Biochemist: The target is the type VI secretion system secreted protein Hcp from Vannielia litorea: MSSGMYMKIEGPNVDGQSKAEGYENWINIESFSLGATQPGRYTTGKEGATKGICTPHDVMVTKETDSSTHMLWNRCFGGEHFKTVKIEVVASVKNKLEPYFRVTLTDAIVSSISGGGAGGGENNMMETLSWNYADILVEYAPKDNTGAMQAFKPAGYNVQTGKHY

The starting design is a 78-residue minibinder: SPKIEALEEMLEIVEEIPELEQYRKEVEELLEFLRKGEEGIDEGGVKLQIMMLFANLQQFISPEIFDKLGEKVSKAMN

The two are predicted to dock like this:
């Protein structure tokens, strides 16, 4: 079972309210979803469509309203980029939080944000935002026979070059 | 094929968990695509799509199911 999901935003920094050891000031998130589609199939007629090229979609994140909220709304209105956005899914290993799933977005903008405003002051209000980005890297650390996490395996895509890595 | 094996296991999982129905079509379409065996497939794109599906499923499945699926996903990344 995961012990939590955390998001870190840099360039400029946007602090959340996490107090978890190793994730201090990260943003607590409730969920995220990634999306990608293969190109549509050929239309009728001759061959010619590029096939097998995966096109990633914006990343969706759901979180409680917190200290990051006002900056995320301001940047969405302004259309300004963040250098990196990291999402890490962690497990408790020997009383320490260790990531086993990581997502890194490069040159990211908040493409949408919706949800509860800050007017009520309730920390349990929820908001949903989407990230558009120039590059996405997804990493997973598999476990070996003993349950130990191994090196991360990567899968990435650069939107500007159109290349997977 | 490791990619097909990973997707076959994903399909079994999404069929049994109602919250994952939204991913069934994507899994089925990717599986159908790979089974055609066409040349020139963007292997990196398929790897990314498998990894994204795996990440999305993570919050809905038990650690035991996640680790078992992860073994197949890991082989699909080689």
């Amino acid at each position: 079972m995961s012990s939590g999901m955390y998001m870190k935003i840099e360039g400029p920094n946007v602090d959340g309210q996490s107090k978890a050891e190793g994730y201090e000031n990260w943003i607590n998130i409730e969920s995220f979803s990634l999306g990608a589609t293969q190109p549509g199939r050929y239309t009728t007629g001759k061959e010619g469509a590029t096939k097998g090229i995966c096109t990633p979609h914006d990343v969706m994140v759901t979180k409680e309203t917190d200290s990051s909220t006002h900056m995320l709304w301001n940047r969405c209105f302004g259309g300004e980029h963040f250098k990196t956005v990291k999402i890490e899914v962690v497990a408790s290993v020997k009383n320490k939080l260790e990531p086993y799933f990581r997502v890194t977005l490069t040159d990211a903008i908040v493409s949408s944000i919706s949800g509860g405003g800050a007017g009520g002051g309730e920390n349990n209000m929820m908001e949903t935002l989407s990230w558009n980005y120039a590059d996405i890297l997804v990493e997973y650390a598999p476990k070996d026979n003993t349950g130990a996490m191994q090196a991360f395996k990567p899968a990435g895509y650069n939107v500007q070059t159109g290349k997977h890595y | 094929s490791p990619k097909i094996e990973a997707l076959e296991e994903m399909l079994e999982i999404v069929e049994e968990i109602p919250e994952l129905e939204q991913y069934r079509k994507e899994v089925e379409e990717l599986l159908e695509f790979l089974r055609k065996g066409e040349e020139g497939i963007d292997e990196g794109g398929v790897k990314l799509q498998i990894m994204m599906l795996f990440a999305n499923l993570q919050q809905f499945i038990s650690p035991e199911i996640f680790d078992k699926l992860g073994e197949k996903v890991s082989k699909a990344m080689n």

How does it sit?

Structural biologist: Every structure and binding outcome here is computed from modelled complexes, not measured. The binder's third helix lays Leu48, Met51, Met52, Phe54 and Ala55 across a largely hydrophobic target surface that includes Leu34, Phe101, Val138, Tyr140 and Tyr157. Its fourth helix reaches target Tyr100, Pro142 and Lys153, and its Asp67 forms a salt bridge with target Lys143.

Biochemist: Taking that as the incumbent, the best design so far, characterise the effect of binder edits p.Met51Leu, p.Met52Leu and p.Gly70Tyr.

Structural biologist: Predicted binding suffers badly. Binder Met51 rests on target Phe101, Val138 and Tyr140, Met52 covers target Leu34 to Ala36, and Gly70 grazes target Tyr140. The mutant has no reliable placement. Branched leucines may fit less well than flexible methionines, or tyrosine may crowd the interface.

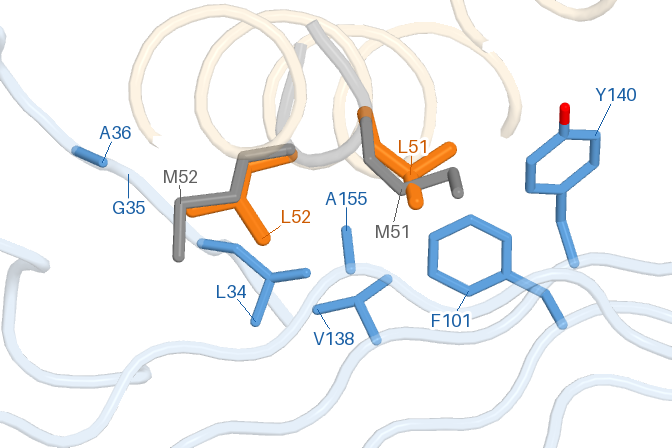
Binder edits p.Met51Leu and p.Met52Leu near target Leu34, Phe101 and Tyr140, with old side chains gray, new ones orange and target residues blue. Dashes in these pictures mark polar contacts in a single prediction; some don't hold up in repeat predictions, and the text doesn't count them.

Biochemist: Can p.Glu38Asp, p.Asp42Arg and p.Gly44Asp together be regarded as beneficial?

Structural biologist: No, they are predicted to be very detrimental. Binder Asp42 hydrogen-bonds to target His164, which Gly44 brushes, while Glu38 makes no lasting contact. Reversing the charge at 42 could break that bond, but the mutant's pose is too uncertain to say.

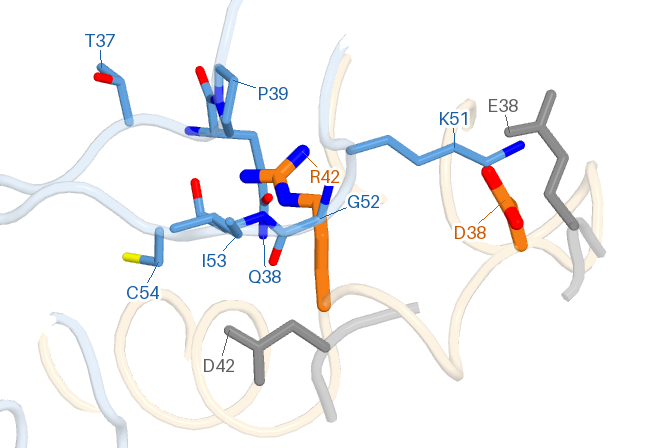
Binder edits p.Glu38Asp and p.Asp42Arg, overlaid on the earlier pose, near target Gln38, Lys51 and Cys54.

Biochemist: Is the mutant with p.Asp42Leu and p.Lys47Phe worth pursuing?

Structural biologist: No, it is predicted to bind far worse. Binder Leu42 touches target Gly52 instead of hydrogen-bonding to target His164, and binder Leu48 loses that histidine too. Phe47 settles on target Ala155, which the lysine only skimmed. The added hydrophobic contact apparently cannot replace the hold on His164.

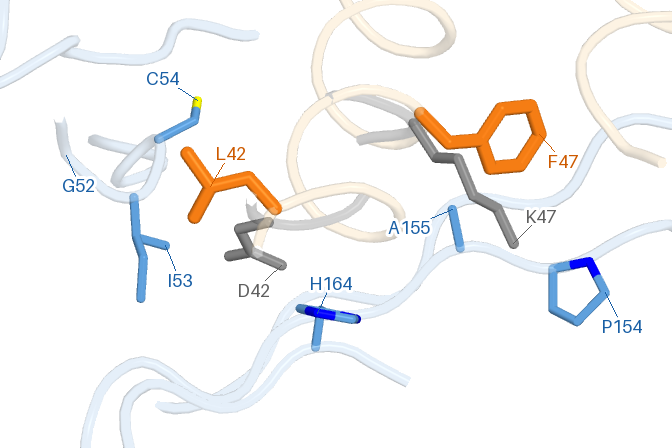
Binder edits p.Asp42Leu and p.Lys47Phe near target Gly52, Ala155 and His164.

Biochemist: With p.Gly45Ala and p.Phe66Pro, does it bind more or less avidly than the incumbent?

Structural biologist: Much less avidly, by prediction, and without a dependable pose. Binder Phe66 lies against target Tyr100 and Tyr140; proline removes that ring and may distort the fourth helix. Binder Gly45 passes close to target Cys54 and His164, where even a methyl might intrude.

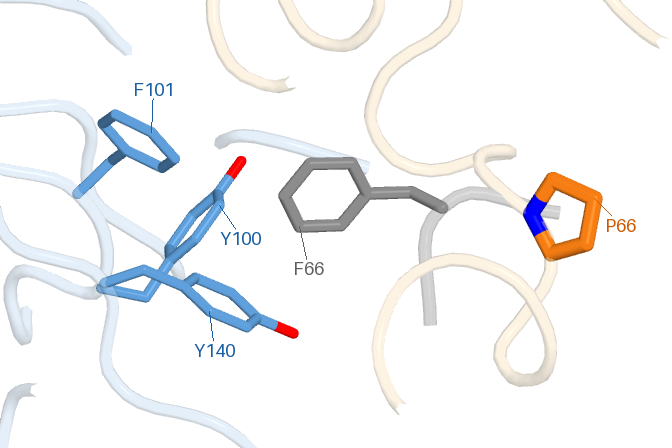
Binder edit p.Phe66Pro, overlaid on the earlier pose, near target Tyr100, Phe101 and Tyr140.

Biochemist: What is the effect of p.Glu39Tyr with p.Ala55Lys?

Structural biologist: Modelled binding suffers severely, and no convincing complex emerges. Binder Glu39, in a loop, has no stable target partner, but Ala55 nestles against target Phe32, Leu34 and Phe101. Burying a long, charged lysine there is the likelier problem.

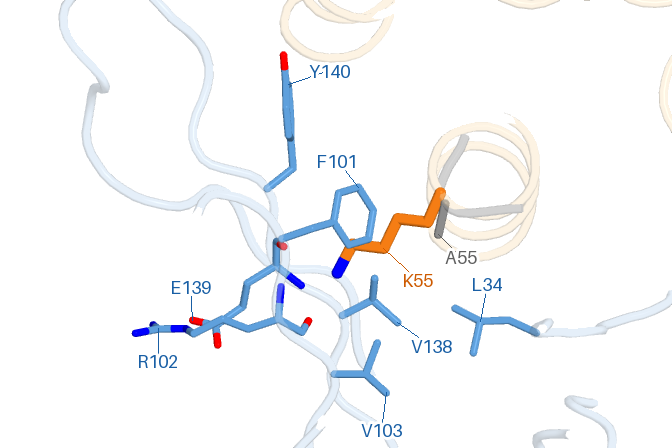
Binder edit p.Ala55Lys, overlaid on the earlier pose, near target Leu34, Phe101 and Val138.

Biochemist: Are p.Leu48Asp and p.Ser74Arg beneficial?

Structural biologist: No, the pair is predicted to be highly detrimental, leaving the placement unresolved. Binder Leu48 covers target Ala155, Gly156, Tyr157 and His164, where a carboxylate would be costly to bury. Binder Ser74 adjoins target Pro142 and Lys153, and that lysine could repel arginine.

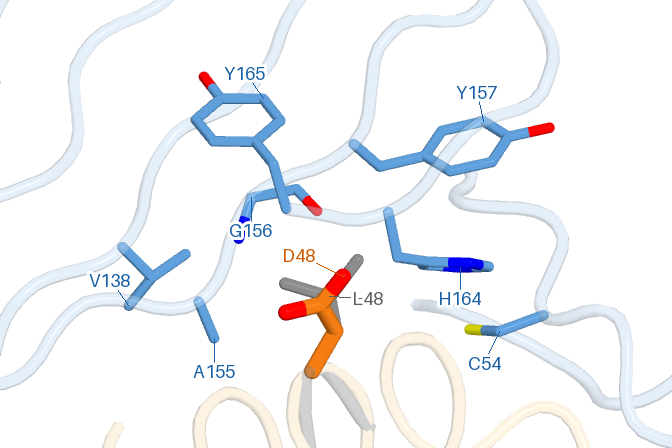
Binder edit p.Leu48Asp, overlaid on the earlier pose, near target Ala155, Tyr157 and His164.

Biochemist: Is p.Phe33Asp with p.Gly45Ala worth pursuing?

Structural biologist: No, its predicted binding is far worse, with no trustworthy pose. Binder Phe33 has no consistent target contact, so aspartate might instead unsettle the binder's own fold. This is another setback involving alanine at 45, near target Cys54, though each has an accompanying suspect.

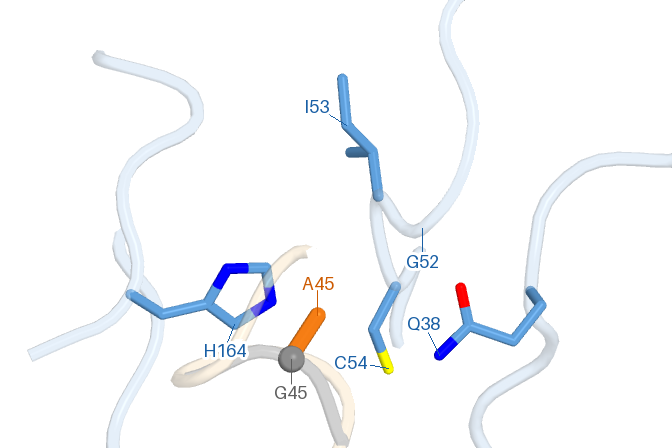
Binder edit p.Gly45Ala, overlaid on the earlier pose, near target Gln38, Cys54 and His164.

Biochemist: Does the mutant with p.Glu26Trp and p.Asn56His bind more or less avidly?

Structural biologist: About equally avidly in the prediction, so the starting design stays. Binder His56 keeps asparagine's hydrogen bond to the target Leu34 backbone, though it packs less against that residue. Trp26 reaches target Gly35, whereas glutamate skimmed target Ala36. Preserving the backbone bond may explain the tolerance.

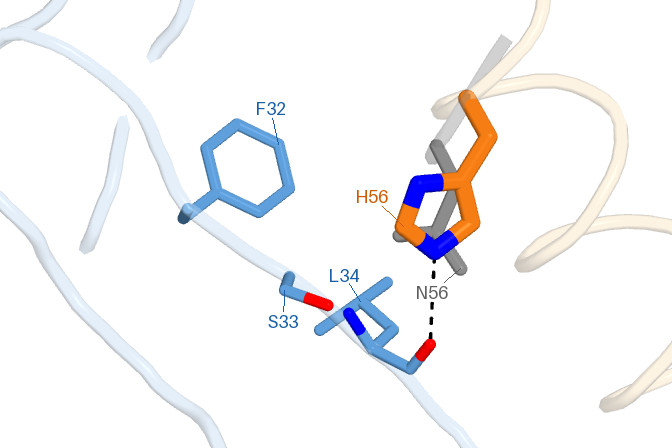
Binder edit p.Asn56His beside target Phe32, Ser33 and Leu34.

Biochemist: How would you characterise p.Gly44Ala with p.Ser74Ala?

Structural biologist: Predicted binding improves, and this becomes the incumbent. Binder Ala44 packs against target His164 and Tyr165, where glycine hardly made contact. Ala74 keeps target Pro142 but loses serine's contact with target Lys153, and binder Leu48 gains target Val138. Alanine also favors helices, so either edit could help.

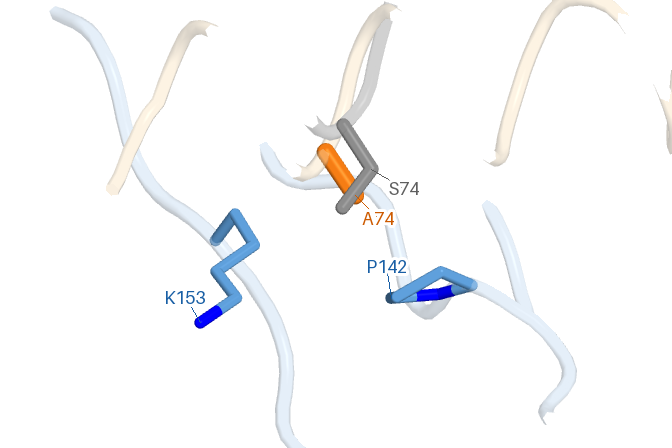
Binder edit p.Ser74Ala beside target Pro142 and Lys153.

Biochemist: Can p.Ala44Leu with p.Asp67Arg be considered beneficial?

Structural biologist: No, the prediction is strongly detrimental, and the binder has no assured position. Binder Asp67 pairs with target Lys143, so arginine would turn attraction into repulsion. Leucine at 44 may also be awkward against target His164 and Tyr165.

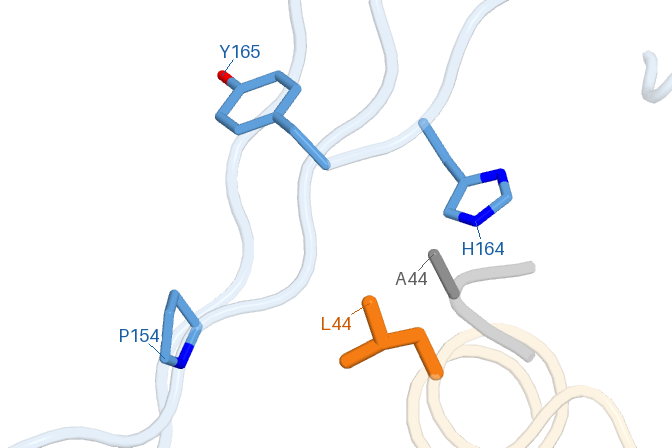
Binder edit p.Ala44Leu near target Pro154, His164 and Tyr165.

Biochemist: Is a mutant with p.Pro2Ala, p.Gln58Ile and p.Phe66Leu worth pursuing?

Structural biologist: Yes, it is predicted to bind better, and all three edits carry forward. Binder Gln58 makes only glancing contacts in the outgoing incumbent, whereas Ile58 meets target Val89 and Phe101, and neighboring Gln59 gains target Met5 and Phe32. Binder Leu66 retains target Met1 and Tyr100, and position 2 stays off the interface. Better hydrophobic packing at 58 is a plausible cause, though not an isolated one.

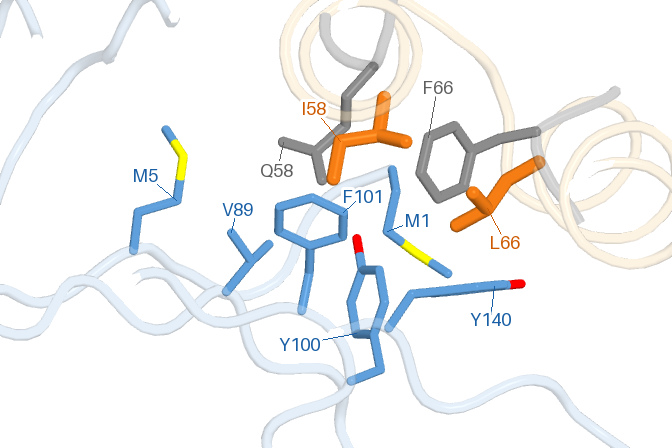
Binder edits p.Gln58Ile and p.Phe66Leu near target Met1, Val89, Tyr100 and Phe101.

Biochemist: Do p.Ala44Asn and p.Ala55Gly make it bind more or less avidly?

Structural biologist: More avidly, according to the models, giving a new incumbent. Binder Asn44 keeps alanine's contacts with target His164 and Tyr165, while Gly55 only brushes target Phe32, Leu34 and Phe101, which alanine pressed against. The contacts don't explain the gain; perhaps removing the methyl lets the helix settle more comfortably.

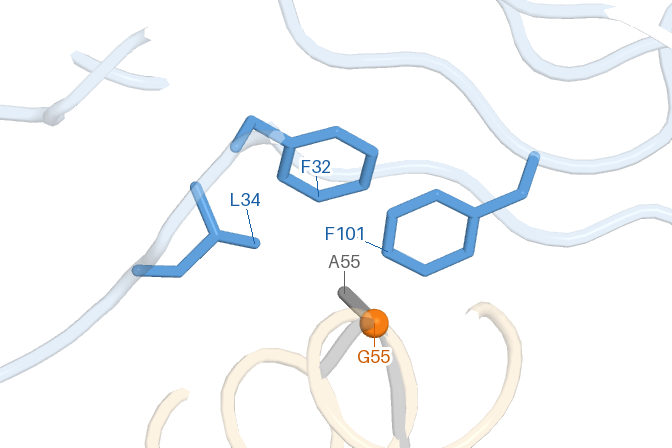
Binder edit p.Ala55Gly facing target Phe32, Leu34 and Phe101.

Biochemist: Characterise the effect of p.Phe33Met and p.Met51Ile.

Structural biologist: Predicted binding is essentially unaltered, so neither is kept. Binder Met33 loosens phenylalanine's contact with target Ile53. Ile51 still covers target Val138 to Tyr140 and trades target Ala155 for Phe101. Branching at 51 is therefore tolerable, at least in this form and background.

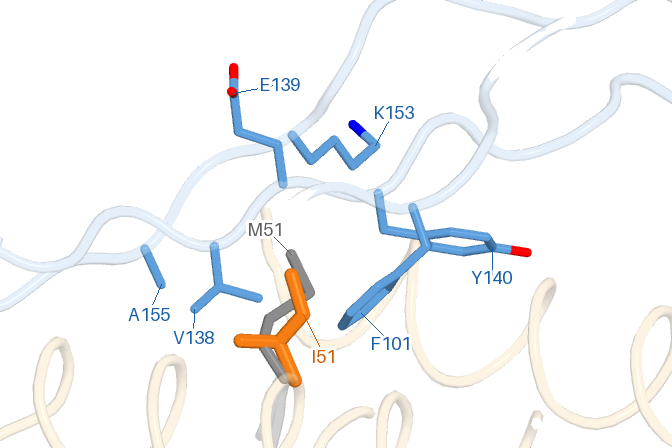
Binder edit p.Met51Ile near target Phe101, Val138, Tyr140 and Ala155.

Biochemist: Is the combination of p.Leu48Phe, p.Gly55Phe and p.Asn78Gln beneficial?

Structural biologist: No, it is predicted to be markedly detrimental. Binder Phe48 gains target Pro56 and Ile136 but loses Val138, and Phe55 presses on target Phe32, Leu34, Val89 and Phe101. Binder Gln78 loses asparagine's hydrogen bond to target Lys153. The rings may wedge the helix out of place, so extra contact need not mean better fit.

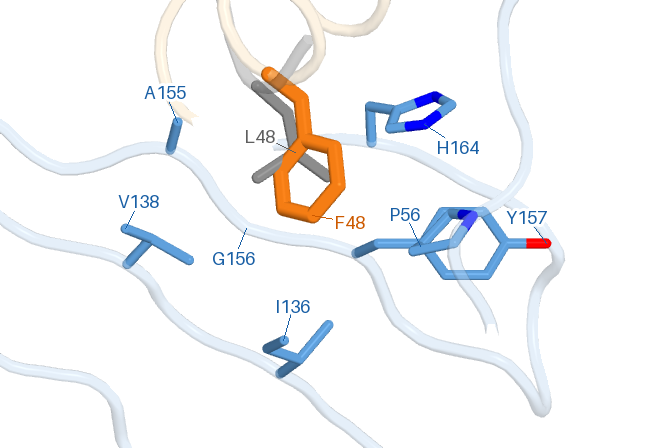
Binder edit p.Leu48Phe near target Pro56, Ile136, Tyr157 and His164.

Biochemist: Is p.Tyr23Phe with p.Glu71Tyr worth pursuing?

Structural biologist: Not for binding, which is predicted to stay about the same. Binder position 23 loses a faint contact with target Ser33, and 71 merely skims target Tyr140 with either side chain. Both seem peripheral, and the incumbent stands.

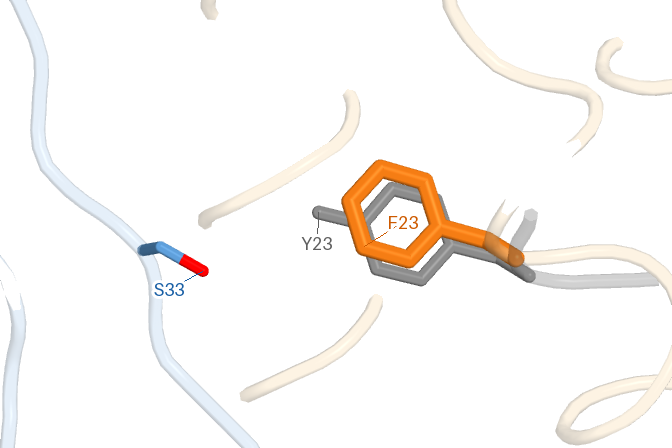
Binder edit p.Tyr23Phe near target Ser33.

Biochemist: With p.Phe54Tyr, p.Leu66Val and p.Ala74Asp, is binding more or less avid?

Structural biologist: Less avid, as modelled. Binder Tyr54 keeps target Phe101 but loses Tyr140, while Val66 retains target Tyr100. Binder Asp74 gains a salt bridge with target Lys153 and a hydrogen bond to Tyr140, yet binder Met77 loses that lysine and Met51 loses target Ala155. The polar gains may not repay the disturbed packing.

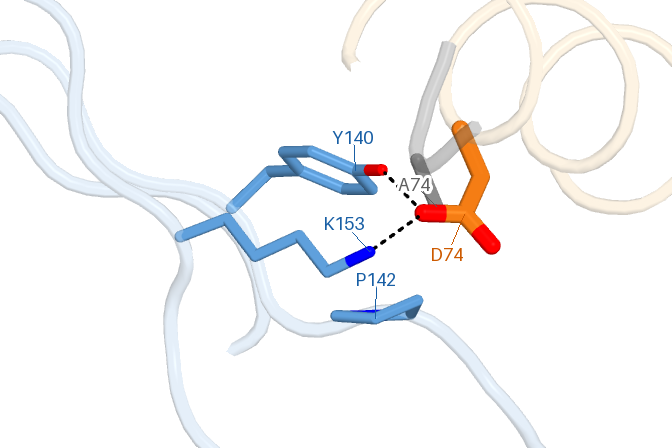
Binder edit p.Ala74Asp near target Tyr140, Pro142 and Lys153.

Biochemist: What effect do p.Phe54Trp and p.Asn78Asp have?

Structural biologist: Predicted binding is roughly unaltered, and the incumbent remains. Binder Trp54 spans target Phe101 and Tyr140 as phenylalanine does. Asp78 turns the hydrogen bond with target Lys153 into a salt bridge, which may add little at a chain end open to water.

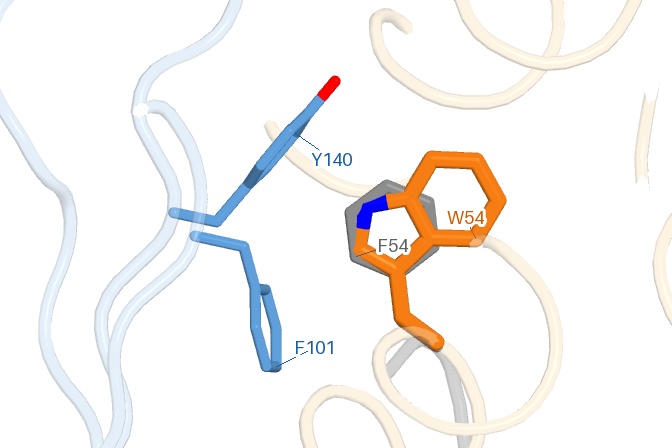
Binder edit p.Phe54Trp against target Phe101 and Tyr140.

Biochemist: Can p.Asn44Val and p.Gly70Phe be regarded as beneficial?

Structural biologist: No, they are predicted to be severely detrimental. Binder Val44 retains target His164 and Tyr165. Phe70 pushes against target Tyr100 and Tyr140 to Pro142, where glycine barely reached, and binder Ala74 loses target Pro142 and Lys153. The ring may displace the fourth helix, consistent with the earlier mutant carrying tyrosine there.

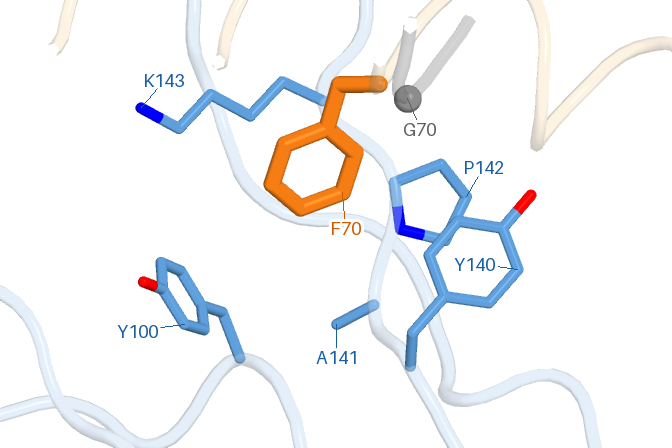
Binder edit p.Gly70Phe near target Tyr100, Tyr140 and Pro142.

Biochemist: Which design is best overall?

Structural biologist: The incumbent, carrying p.Pro2Ala, p.Gly44Asn, p.Ala55Gly, p.Gln58Ile, p.Phe66Leu and p.Ser74Ala. Its predicted binding is far better than the starting design's, and its interface is modelled with confidence.

Its sequence is: SAKIEALEEMLEIVEEIPELEQYRKEVEELLEFLRKGEEGIDENGVKLQIMMLFGNLIQFISPEILDKLGEKVAKAMN

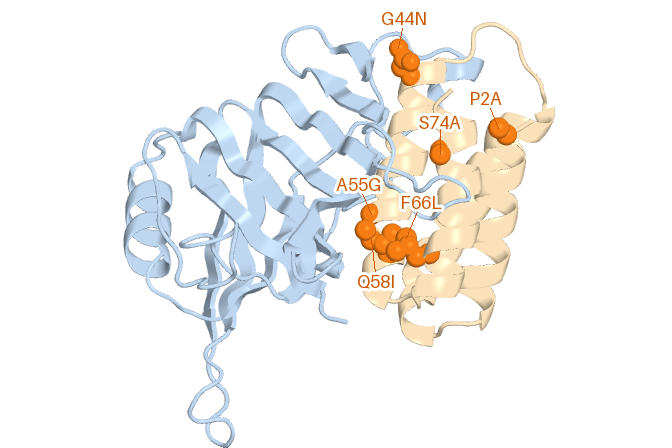
The whole final complex, with the target pale blue, the binder pale orange and side chains that differ from the start as orange spheres.

Biochemist: So what does this target want from a binder?

Structural biologist: The predictions favor a close-fitting hydrophobic face on the binder's third helix: leucine at 48 against target Tyr157 and His164, methionine or isoleucine at 51 over target Val138, methionine at 52 on target Leu34, phenylalanine or tryptophan at 54 between target Phe101 and Tyr140, and isoleucine at 58 by target Val89. On the fourth helix, they favor binder Leu66 on target Tyr100 and Ala74 by target Pro142.

Around that, they favor polar anchors: binder Asp42 and Asn44 at target His164, Asn56 and Gln59 bonding to the target backbone at Leu34 and Phe32, Asp67 with target Lys143, and asparagine or aspartate at 78 with target Lys153.

They also favor leaving room, with glycine at binder positions 45, 55 and 70. They disfavor rings at 55 or 70, buried charge at 48 or 55, proline at 66, and arginine facing the target's lysines. Since every mutant combines edits, each of these preferences remains an inference.